Changing a minibinder against a DUF3887 protein

The target is a DUF3887 domain-containing protein from Weeksellaceae.

Target sequence: MKQLLVFVFITMFGAFTFAQSQEALGRECIYHLFQKQDYKKVTSYFSEDFKKKLPEDKLAQTDQLLQALGEYKGIVEVNKDDKELYYYYVRFENQSMDVVIGFDKDNKISGLALKSEHKEFKSKK

Starting binder sequence: QQQQLEEIKKLIRKELIKASPPDLSFGLGDDFDDDGEEELEAFAAFVDFVAEQVQENADNEEEILQIIREEIKLYKYFRRLRRLFRRLQRQ

Co-folded model of the target and the binder:
Amino acid sequence: MKQLLVFVFITMFGAFTFAQSQEALGRECIYHLFQKQDYKKVTSYFSEDFKKKLPEDKLAQTDQLLQALGEYKGIVEVNKDDKELYYYYVRFENQSMDVVIGFDKDNKISGLALKSEHKEFKSKK
Amino acid sequence: QQQQLEEIKKLIRKELIKASPPDLSFGLGDDFDDDGEEELEAFAAFVDFVAEQVQENADNEEEILQIIREEIKLYKYFRRLRRLFRRLQRQ
């Protein structure tokens, strides 16, 4: 009884900590898009409606643009605006860009943008 | 020759990204232009067009860069006009 309750408690906490946030899903999408250029994996994060707008073959058309940006270096910071959009400030070898990601109610990506102008947010440390 | 064409295209892409990296947006609502498909097509078409101009009209590196930079100025101007017209028609 006691060992079973402790096991259930640990299992429940472990399962709860594995739930991915929208921010974490966006980080994974960015990694597969810019580091791996695995467009099939990237579109697996998309809602079905967004896949129709940006299918794998159309997303792959970004390849030449991404190569011109240079090597992906990582995400510098992440902020969320009042419309629930996530702004990832991404560093590349030759410049930095804002990658903007929106999610639907099922935590699938419903919108995506690359922006050259960096949006400033108030830092709350 | 094909190898030379690809090097010219690489240079064009590098110069354009440096001077005015394209902004792309898909499905983010009214605050964004939702112009990602159009911008990708324009990017590819620009690179092809300018590569052709370079091959037809440039005999050295200085002339190549001059053509690229002049065409980039026009590209930026027309992109600003397209975005302005799109925003005005939403109002």

Every structure and every gain or loss in binding described here is a computed prediction, not a measurement.

Q: In the starting binder, loop residue D31 forms a salt bridge with the target's K83. What happens to predicted affinity when D31P is introduced?

A: Predicted affinity holds about steady. Proline makes no lasting target contact, and the binder's F32 and D34 lose contacts too, so the bridge to K83 appears dispensable. The starting design stays.

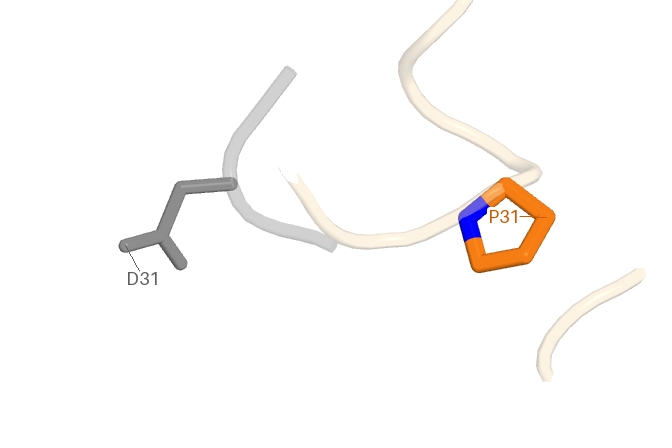
D31P, with the old binder overlaid on the new pose, the old side chain gray and the new one orange; target residues, blue in close-ups, are too distant to appear here. Only one of the repeated predictions is pictured each time, with dashes for its possible hydrogen bonds; the text counts only contacts that most of the models share.

Q: E37, in the binder's second helix, lies against the target's K58 and forms a salt bridge with it. Is predicted binding preserved, improved, or reduced following E37D?

A: Preserved, in the prediction. Aspartate keeps both interactions, suggesting that a shorter acid still reaches the flexible lysine. The change is not kept.

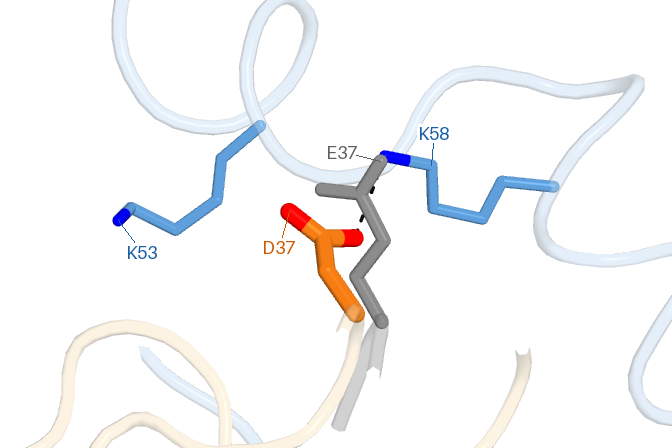
E37D beside the target's K53 and K58.

Q: R13, in the binder's first helix, rests against the target's Q64. Does R13Y reduce predicted binding?

A: No, binding is expected to hold. Tyrosine touches the target's Q64 and A68, while the binder's D34 loses its salt bridge to target K53. The ring brings no evident net benefit, and R13 stays.

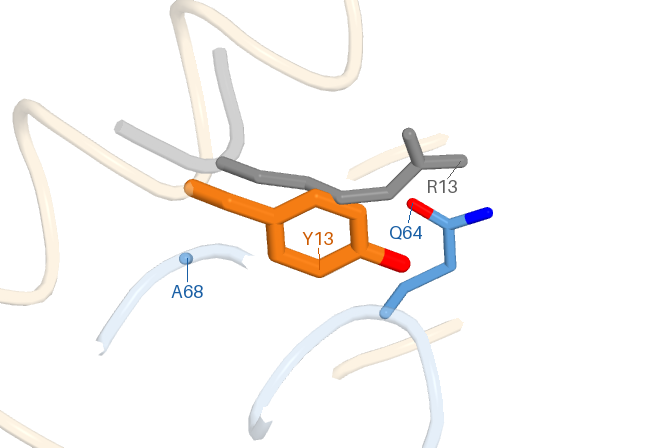
R13Y with the target's Q64 and A68.

Q: The binder's loop residue P21 touches target Q95 and S116. Its L28, also in a loop, covers target V100, G111, L112 and A113, and its second-helix L40 meets target Q61 and T62. Could P21S/L28I/L40K give a tighter predicted hold?

A: No, the modelled hold is looser, and the binder shifts position. Serine meets target M97 and S116, isoleucine moves to target D49, F50, K53 and S110, and lysine hydrogen-bonds to target Q61 but leaves T62. The salt bridges to target K58 and K83 disappear. Losing proline's rigidity or putting a charge at position 40 could be responsible, but this round cannot separate the changes. All are discarded.

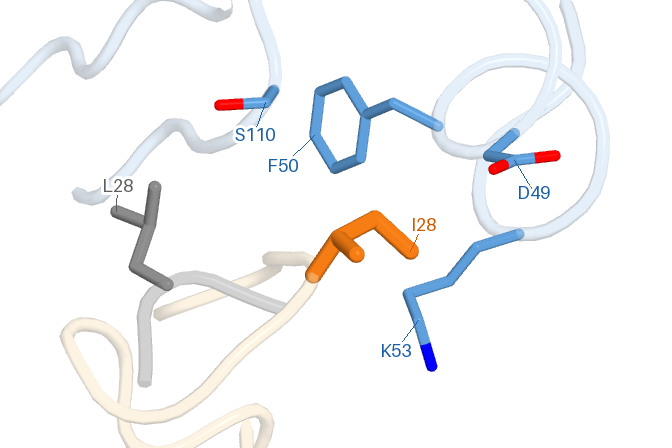
L28I with the target's D49, F50, K53 and S110, the old binder overlaid on the new pose.

Q: L24, in the binder's strand, forms a backbone-to-backbone hydrogen bond with the target's L114. If L24V were adopted, would it be worth keeping for predicted binding?

A: Yes, predicted binding improves. Valine retains the hydrogen bond and also nestles against L114, while the binder's I17 gains contacts with target L69 and Q95. Side chains branched at the beta carbon favor strands, which may help this segment pair with the target's strand. L24V becomes the best design so far.

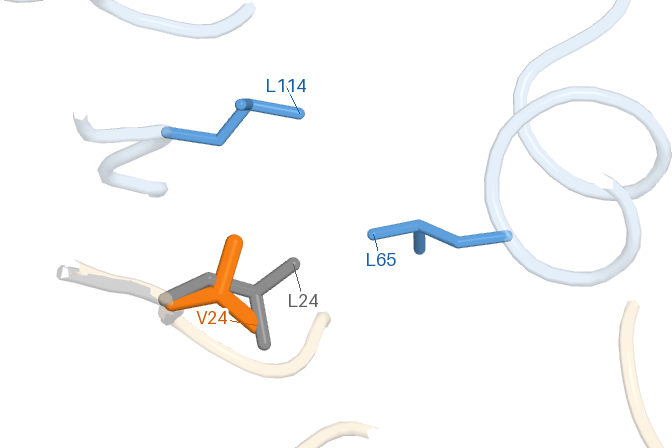
L24V beside the target's L65 and L114.

Q: The binder's L40 sits against Q61 and T62 on a target helix. What happens to computed affinity when L40Y is added?

A: Computed affinity falls. Tyrosine touches target Q61, T62 and L65 and hydrogen-bonds to the backbone of Q61, but binder V24 loses its packing against target L114, and binder F43 leaves target Q64. The larger ring may gain its contacts at its neighbors' expense. L40 stays.

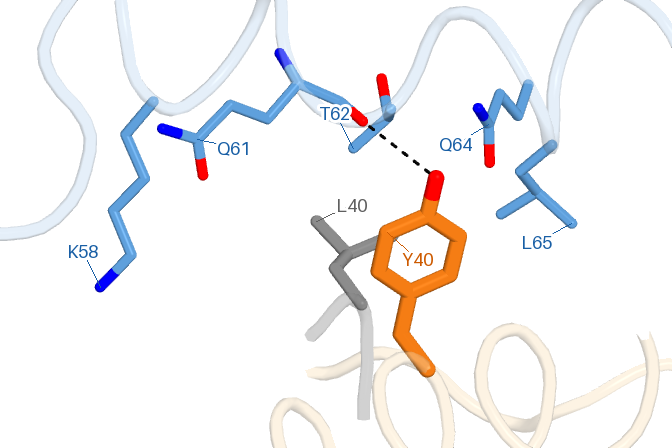
L40Y among the target's K58, Q61, T62, Q64 and L65.

Q: The binder's V24 both hydrogen-bonds to the target's L114 and rests against it. Is predicted binding preserved, improved, or reduced following V24I?

A: Improved, by prediction. Isoleucine keeps both interactions, and binder F32 regains a contact with target A113, although the binder's second helix loses some packing. Isoleucine has valine's branching plus an extra carbon, so it plausibly suits the strand while filling more space. The best design so far now carries I24.

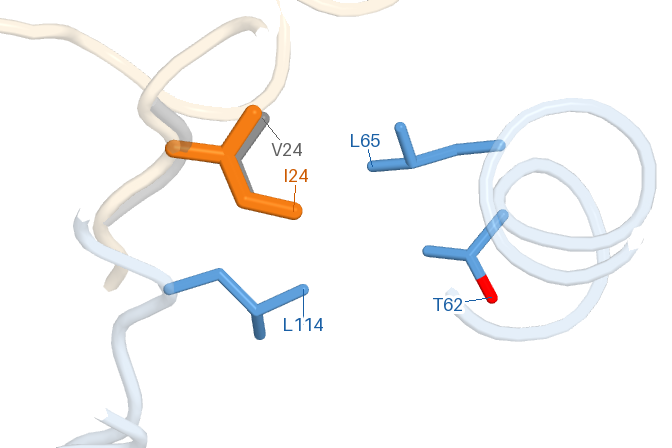
V24I with the target's T62, L65 and L114.

Q: The binder's L28 lies across the target's strand residues V100, G111, L112 and A113. Does L28S reduce predicted binding?

A: No, modelled binding holds. Serine gives up that patch and only grazes target S110. New contacts elsewhere, including binder I17 with target L65, may compensate, or the leucine may matter less than its contacts suggest. With nothing gained overall, L28 stays.

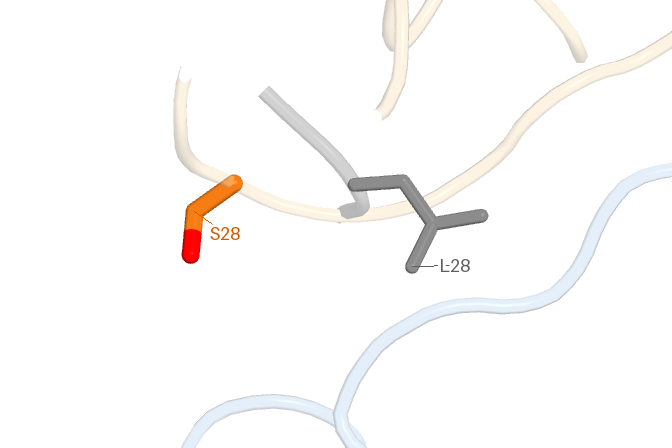
L28S, with the old binder overlaid on the new pose and no target residue near enough to draw.

Q: The binder's loop residue G27 brushes target F50, K53, S110 and G111, its E37 forms a salt bridge with target K58, and its L40 touches target T62. Could G27S/E37Q/L40F tighten the predicted hold?

A: No, the predicted hold is far looser. Serine only grazes target K53, glutamine loses the bridge, and phenylalanine still meets T62. Binder I24 also loses its packing against target L114, and binder D23 its salt bridge to target K115. Lost glycine flexibility, lost charge and added bulk are all possible causes. None of the changes is kept.

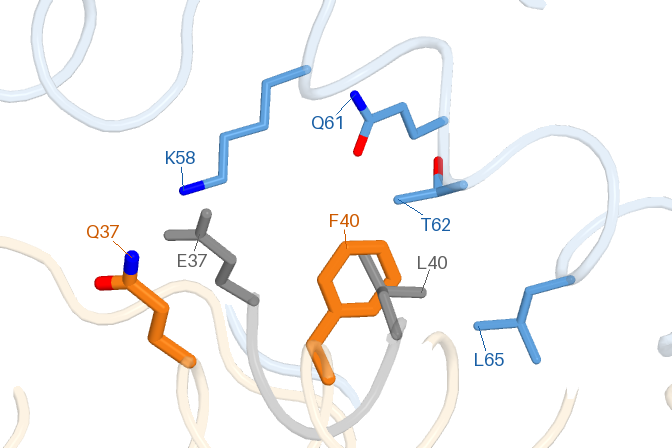
L40F and E37Q with the target's K58, Q61, T62 and L65.

Q: The binder's loop residue D23 forms a salt bridge with target K115 and hydrogen-bonds to both the side chain and backbone of target S116. Its I24 pairs with target L114, and its L40 touches target T62. Would D23E/I24V/L40V be worth keeping for predicted binding?

A: No, predicted binding declines sharply. Glutamate keeps the bridge but loses the bond to the S116 backbone, while both valines maintain contact with the target. I24V reverses an earlier gain, and the longer acid or a helix-disfavoring valine at position 40 may add to the cost. The contacts alone do not explain so large a drop. The changes are discarded.

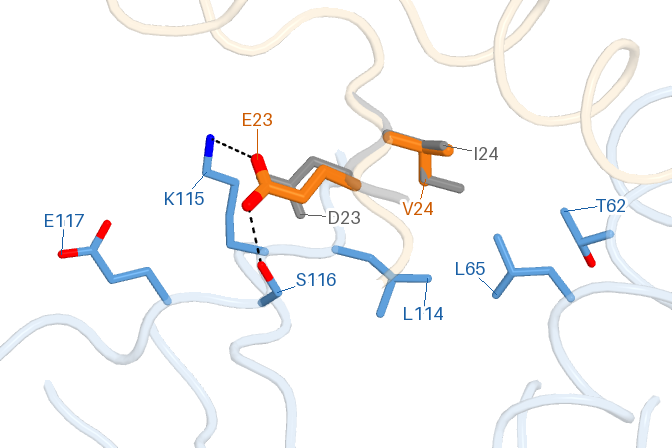
D23E and I24V with target residues including L114, K115 and S116.

Q: I17, in the binder's first helix, touches target A68, L69 and Q95, and its backbone hydrogen-bonds to Q95. The binder's second-helix residues E41 and A44 have no lasting target contact. What happens to predicted affinity with I17V/E41Q/A44S?

A: Predicted affinity rises. Valine stops leaning on Q95 but keeps the other interactions, and the backbone of binder K18 gains a hydrogen bond to Q95. Binder Q41 and S44 make no lasting target contact either. A smaller residue may let the first helix settle better, but indirect effects of the other changes cannot be excluded. All three join the best design so far.

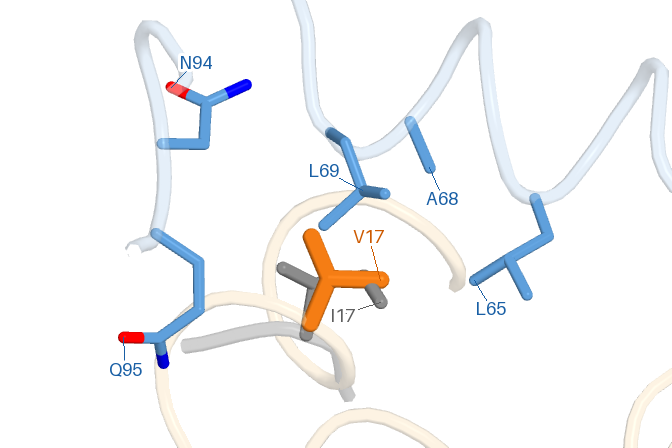
I17V among the target's L65, A68, L69, N94 and Q95.

Q: S25, in the binder's strand, only skims the target's L112 and A113. Is predicted binding preserved, improved, or reduced following S25A?

A: It is expected to be preserved. Alanine skims the same residues, suggesting that the hydroxyl contributes little. S25 stays.

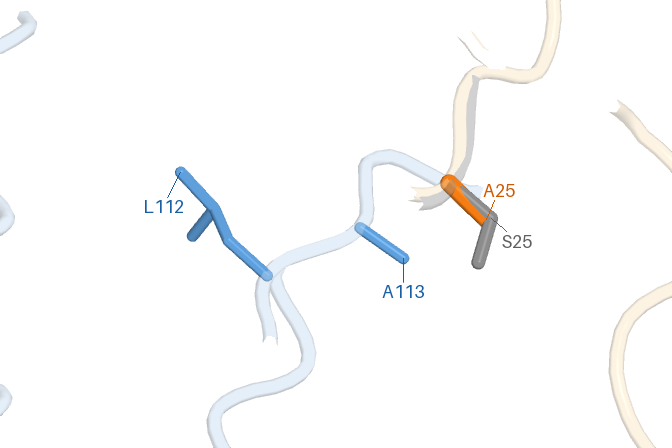
S25A beside the target's L112 and A113.

Q: The binder's first-helix K14 touches target N94, its V17 meets target A68 and L69 and bonds through its backbone to target Q95, and its D31 bridges to target K83. Does K14L/V17L/D31M reduce predicted binding?

A: Yes, computed binding is reduced. The leucines touch the same target residues, and methionine meets K83 without a salt bridge. However, the backbone hydrogen bonds from binder positions 17 and 18 to Q95 vanish. Since losing the K83 bridge is tolerated in the first round, a disturbed first helix seems the likelier cause, though no change is isolated. None is kept.

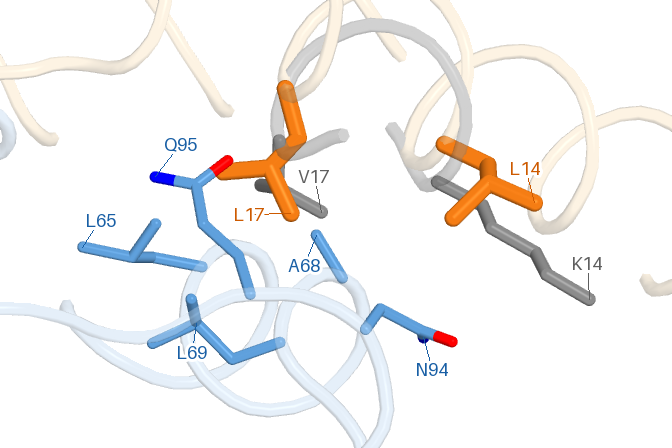
V17L and K14L with the target's L65, A68, L69, N94 and Q95.

Q: K18, in the binder's first helix, rests against target N94, and its backbone hydrogen-bonds to target Q95. Could K18R give a tighter predicted hold?

A: No, the modelled hold stays similar. Arginine keeps both interactions and adds a hydrogen bond to N94, which may be worth little where water competes for the same groups. K18 stays.

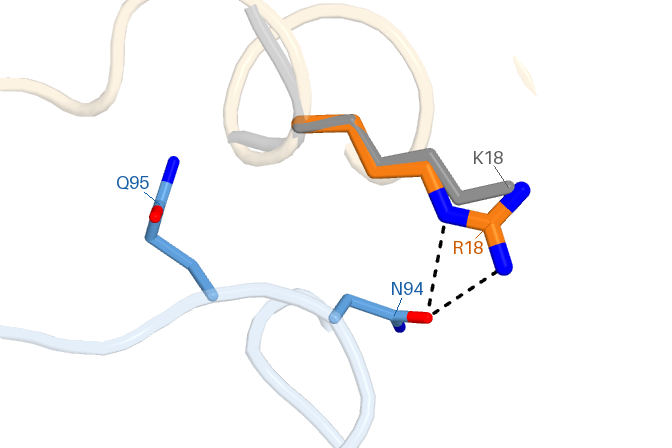
K18R beside the target's N94 and Q95.

Q: In the best design so far, L40 touches the target's Q61 and T62. If L40E were adopted, would it be worth keeping for predicted binding?

A: No, predicted binding declines steeply. Glutamate finds no lasting partner, and binder R13 and K14 lose their contacts with target Q64 and N94, respectively. A charged group is costly to remove from water, so it probably cannot lie against this helix as leucine does. L40 stays.

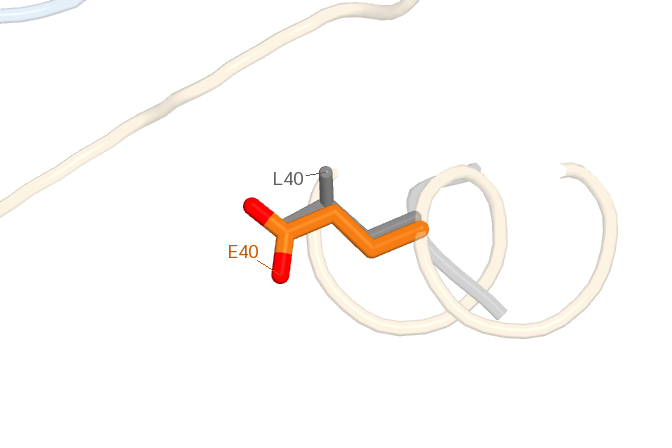
L40E, with the old binder overlaid on the new pose and no target residue near enough to draw.

Q: The binder's D31 still forms its salt bridge with the target's K83. What happens to computed affinity when D31E is introduced?

A: Computed affinity holds steady. Glutamate makes the same bridge, and the loop presumably accommodates the extra length. D31 stays.

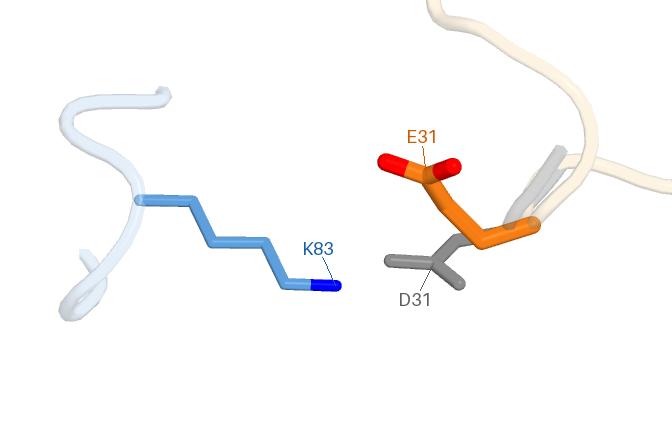
D31E beside the target's K83.

Q: The binder's L28 still covers the target's V100, G111, L112 and A113. Is predicted binding preserved, improved, or reduced following L28Y?

A: Preserved, in the prediction. Tyrosine instead lies against target K53 and hydrogen-bonds to the backbone of target D49, while binder F32 picks up target G102 and G111. The loop seems able to trade one arrangement for another. The change is not kept.

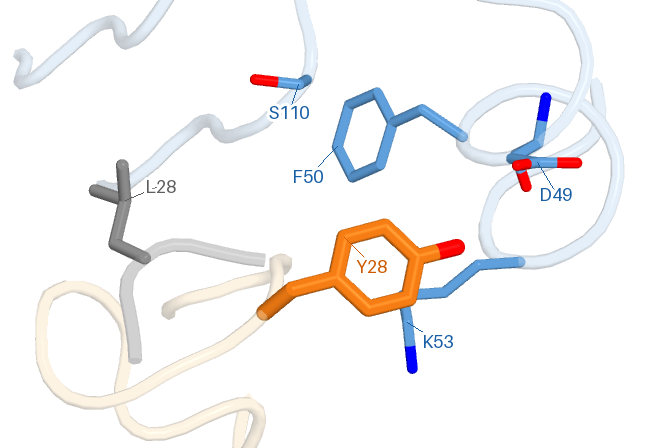
L28Y with the target's D49, F50, K53 and S110, the old binder overlaid on the new pose.

The best design overall comes from the eleventh round and differs from the start by I17V/L24I/E41Q/A44S. It is predicted to bind far better than the starting binder, and its interface is modelled with confidence.

Final binder sequence: QQQQLEEIKKLIRKELVKASPPDISFGLGDDFDDDGEEELQAFSAFVDFVAEQVQENADNEEEILQIIREEIKLYKYFRRLRRLFRRLQRQ

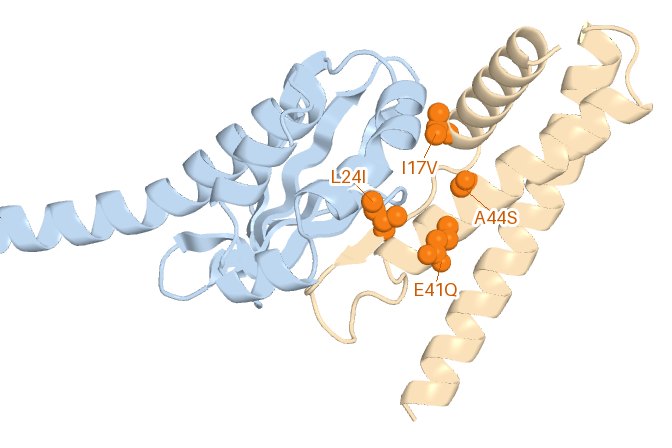
The final complex, with the target pale blue, the binder pale orange and the side chains that differ from the start shown as orange spheres.

The predictions favor a binder whose strand pairs with the target's L112 and L114, with a beta-branched hydrophobic residue at binder position 24: isoleucine first, then valine, both ahead of leucine. Binder F26 against target F50 and L54, binder F32 on the target's strands, and binder P22 and F43 against target L65 supply further nonpolar contact, although no round tests them.

At binder position 40, facing target Q61 and T62, the predictions favor leucine. They also favor V17 against target A68 and L69, at least together with binder Q41 and S44, with the first helix's backbone bonded to target Q95. Binder D23 offers a short acid to target K115 and S116 and looks worth retaining, though it is only ever changed alongside other residues.

Binder positions 13, 18, 25, 28, 31 and 37 tolerate the single changes tried without predicted gain, so an added contact or hydrogen bond is not enough by itself. What the predictions most clearly disfavor is a bulky tyrosine or, above all, a negatively charged glutamate in place of the binder's L40.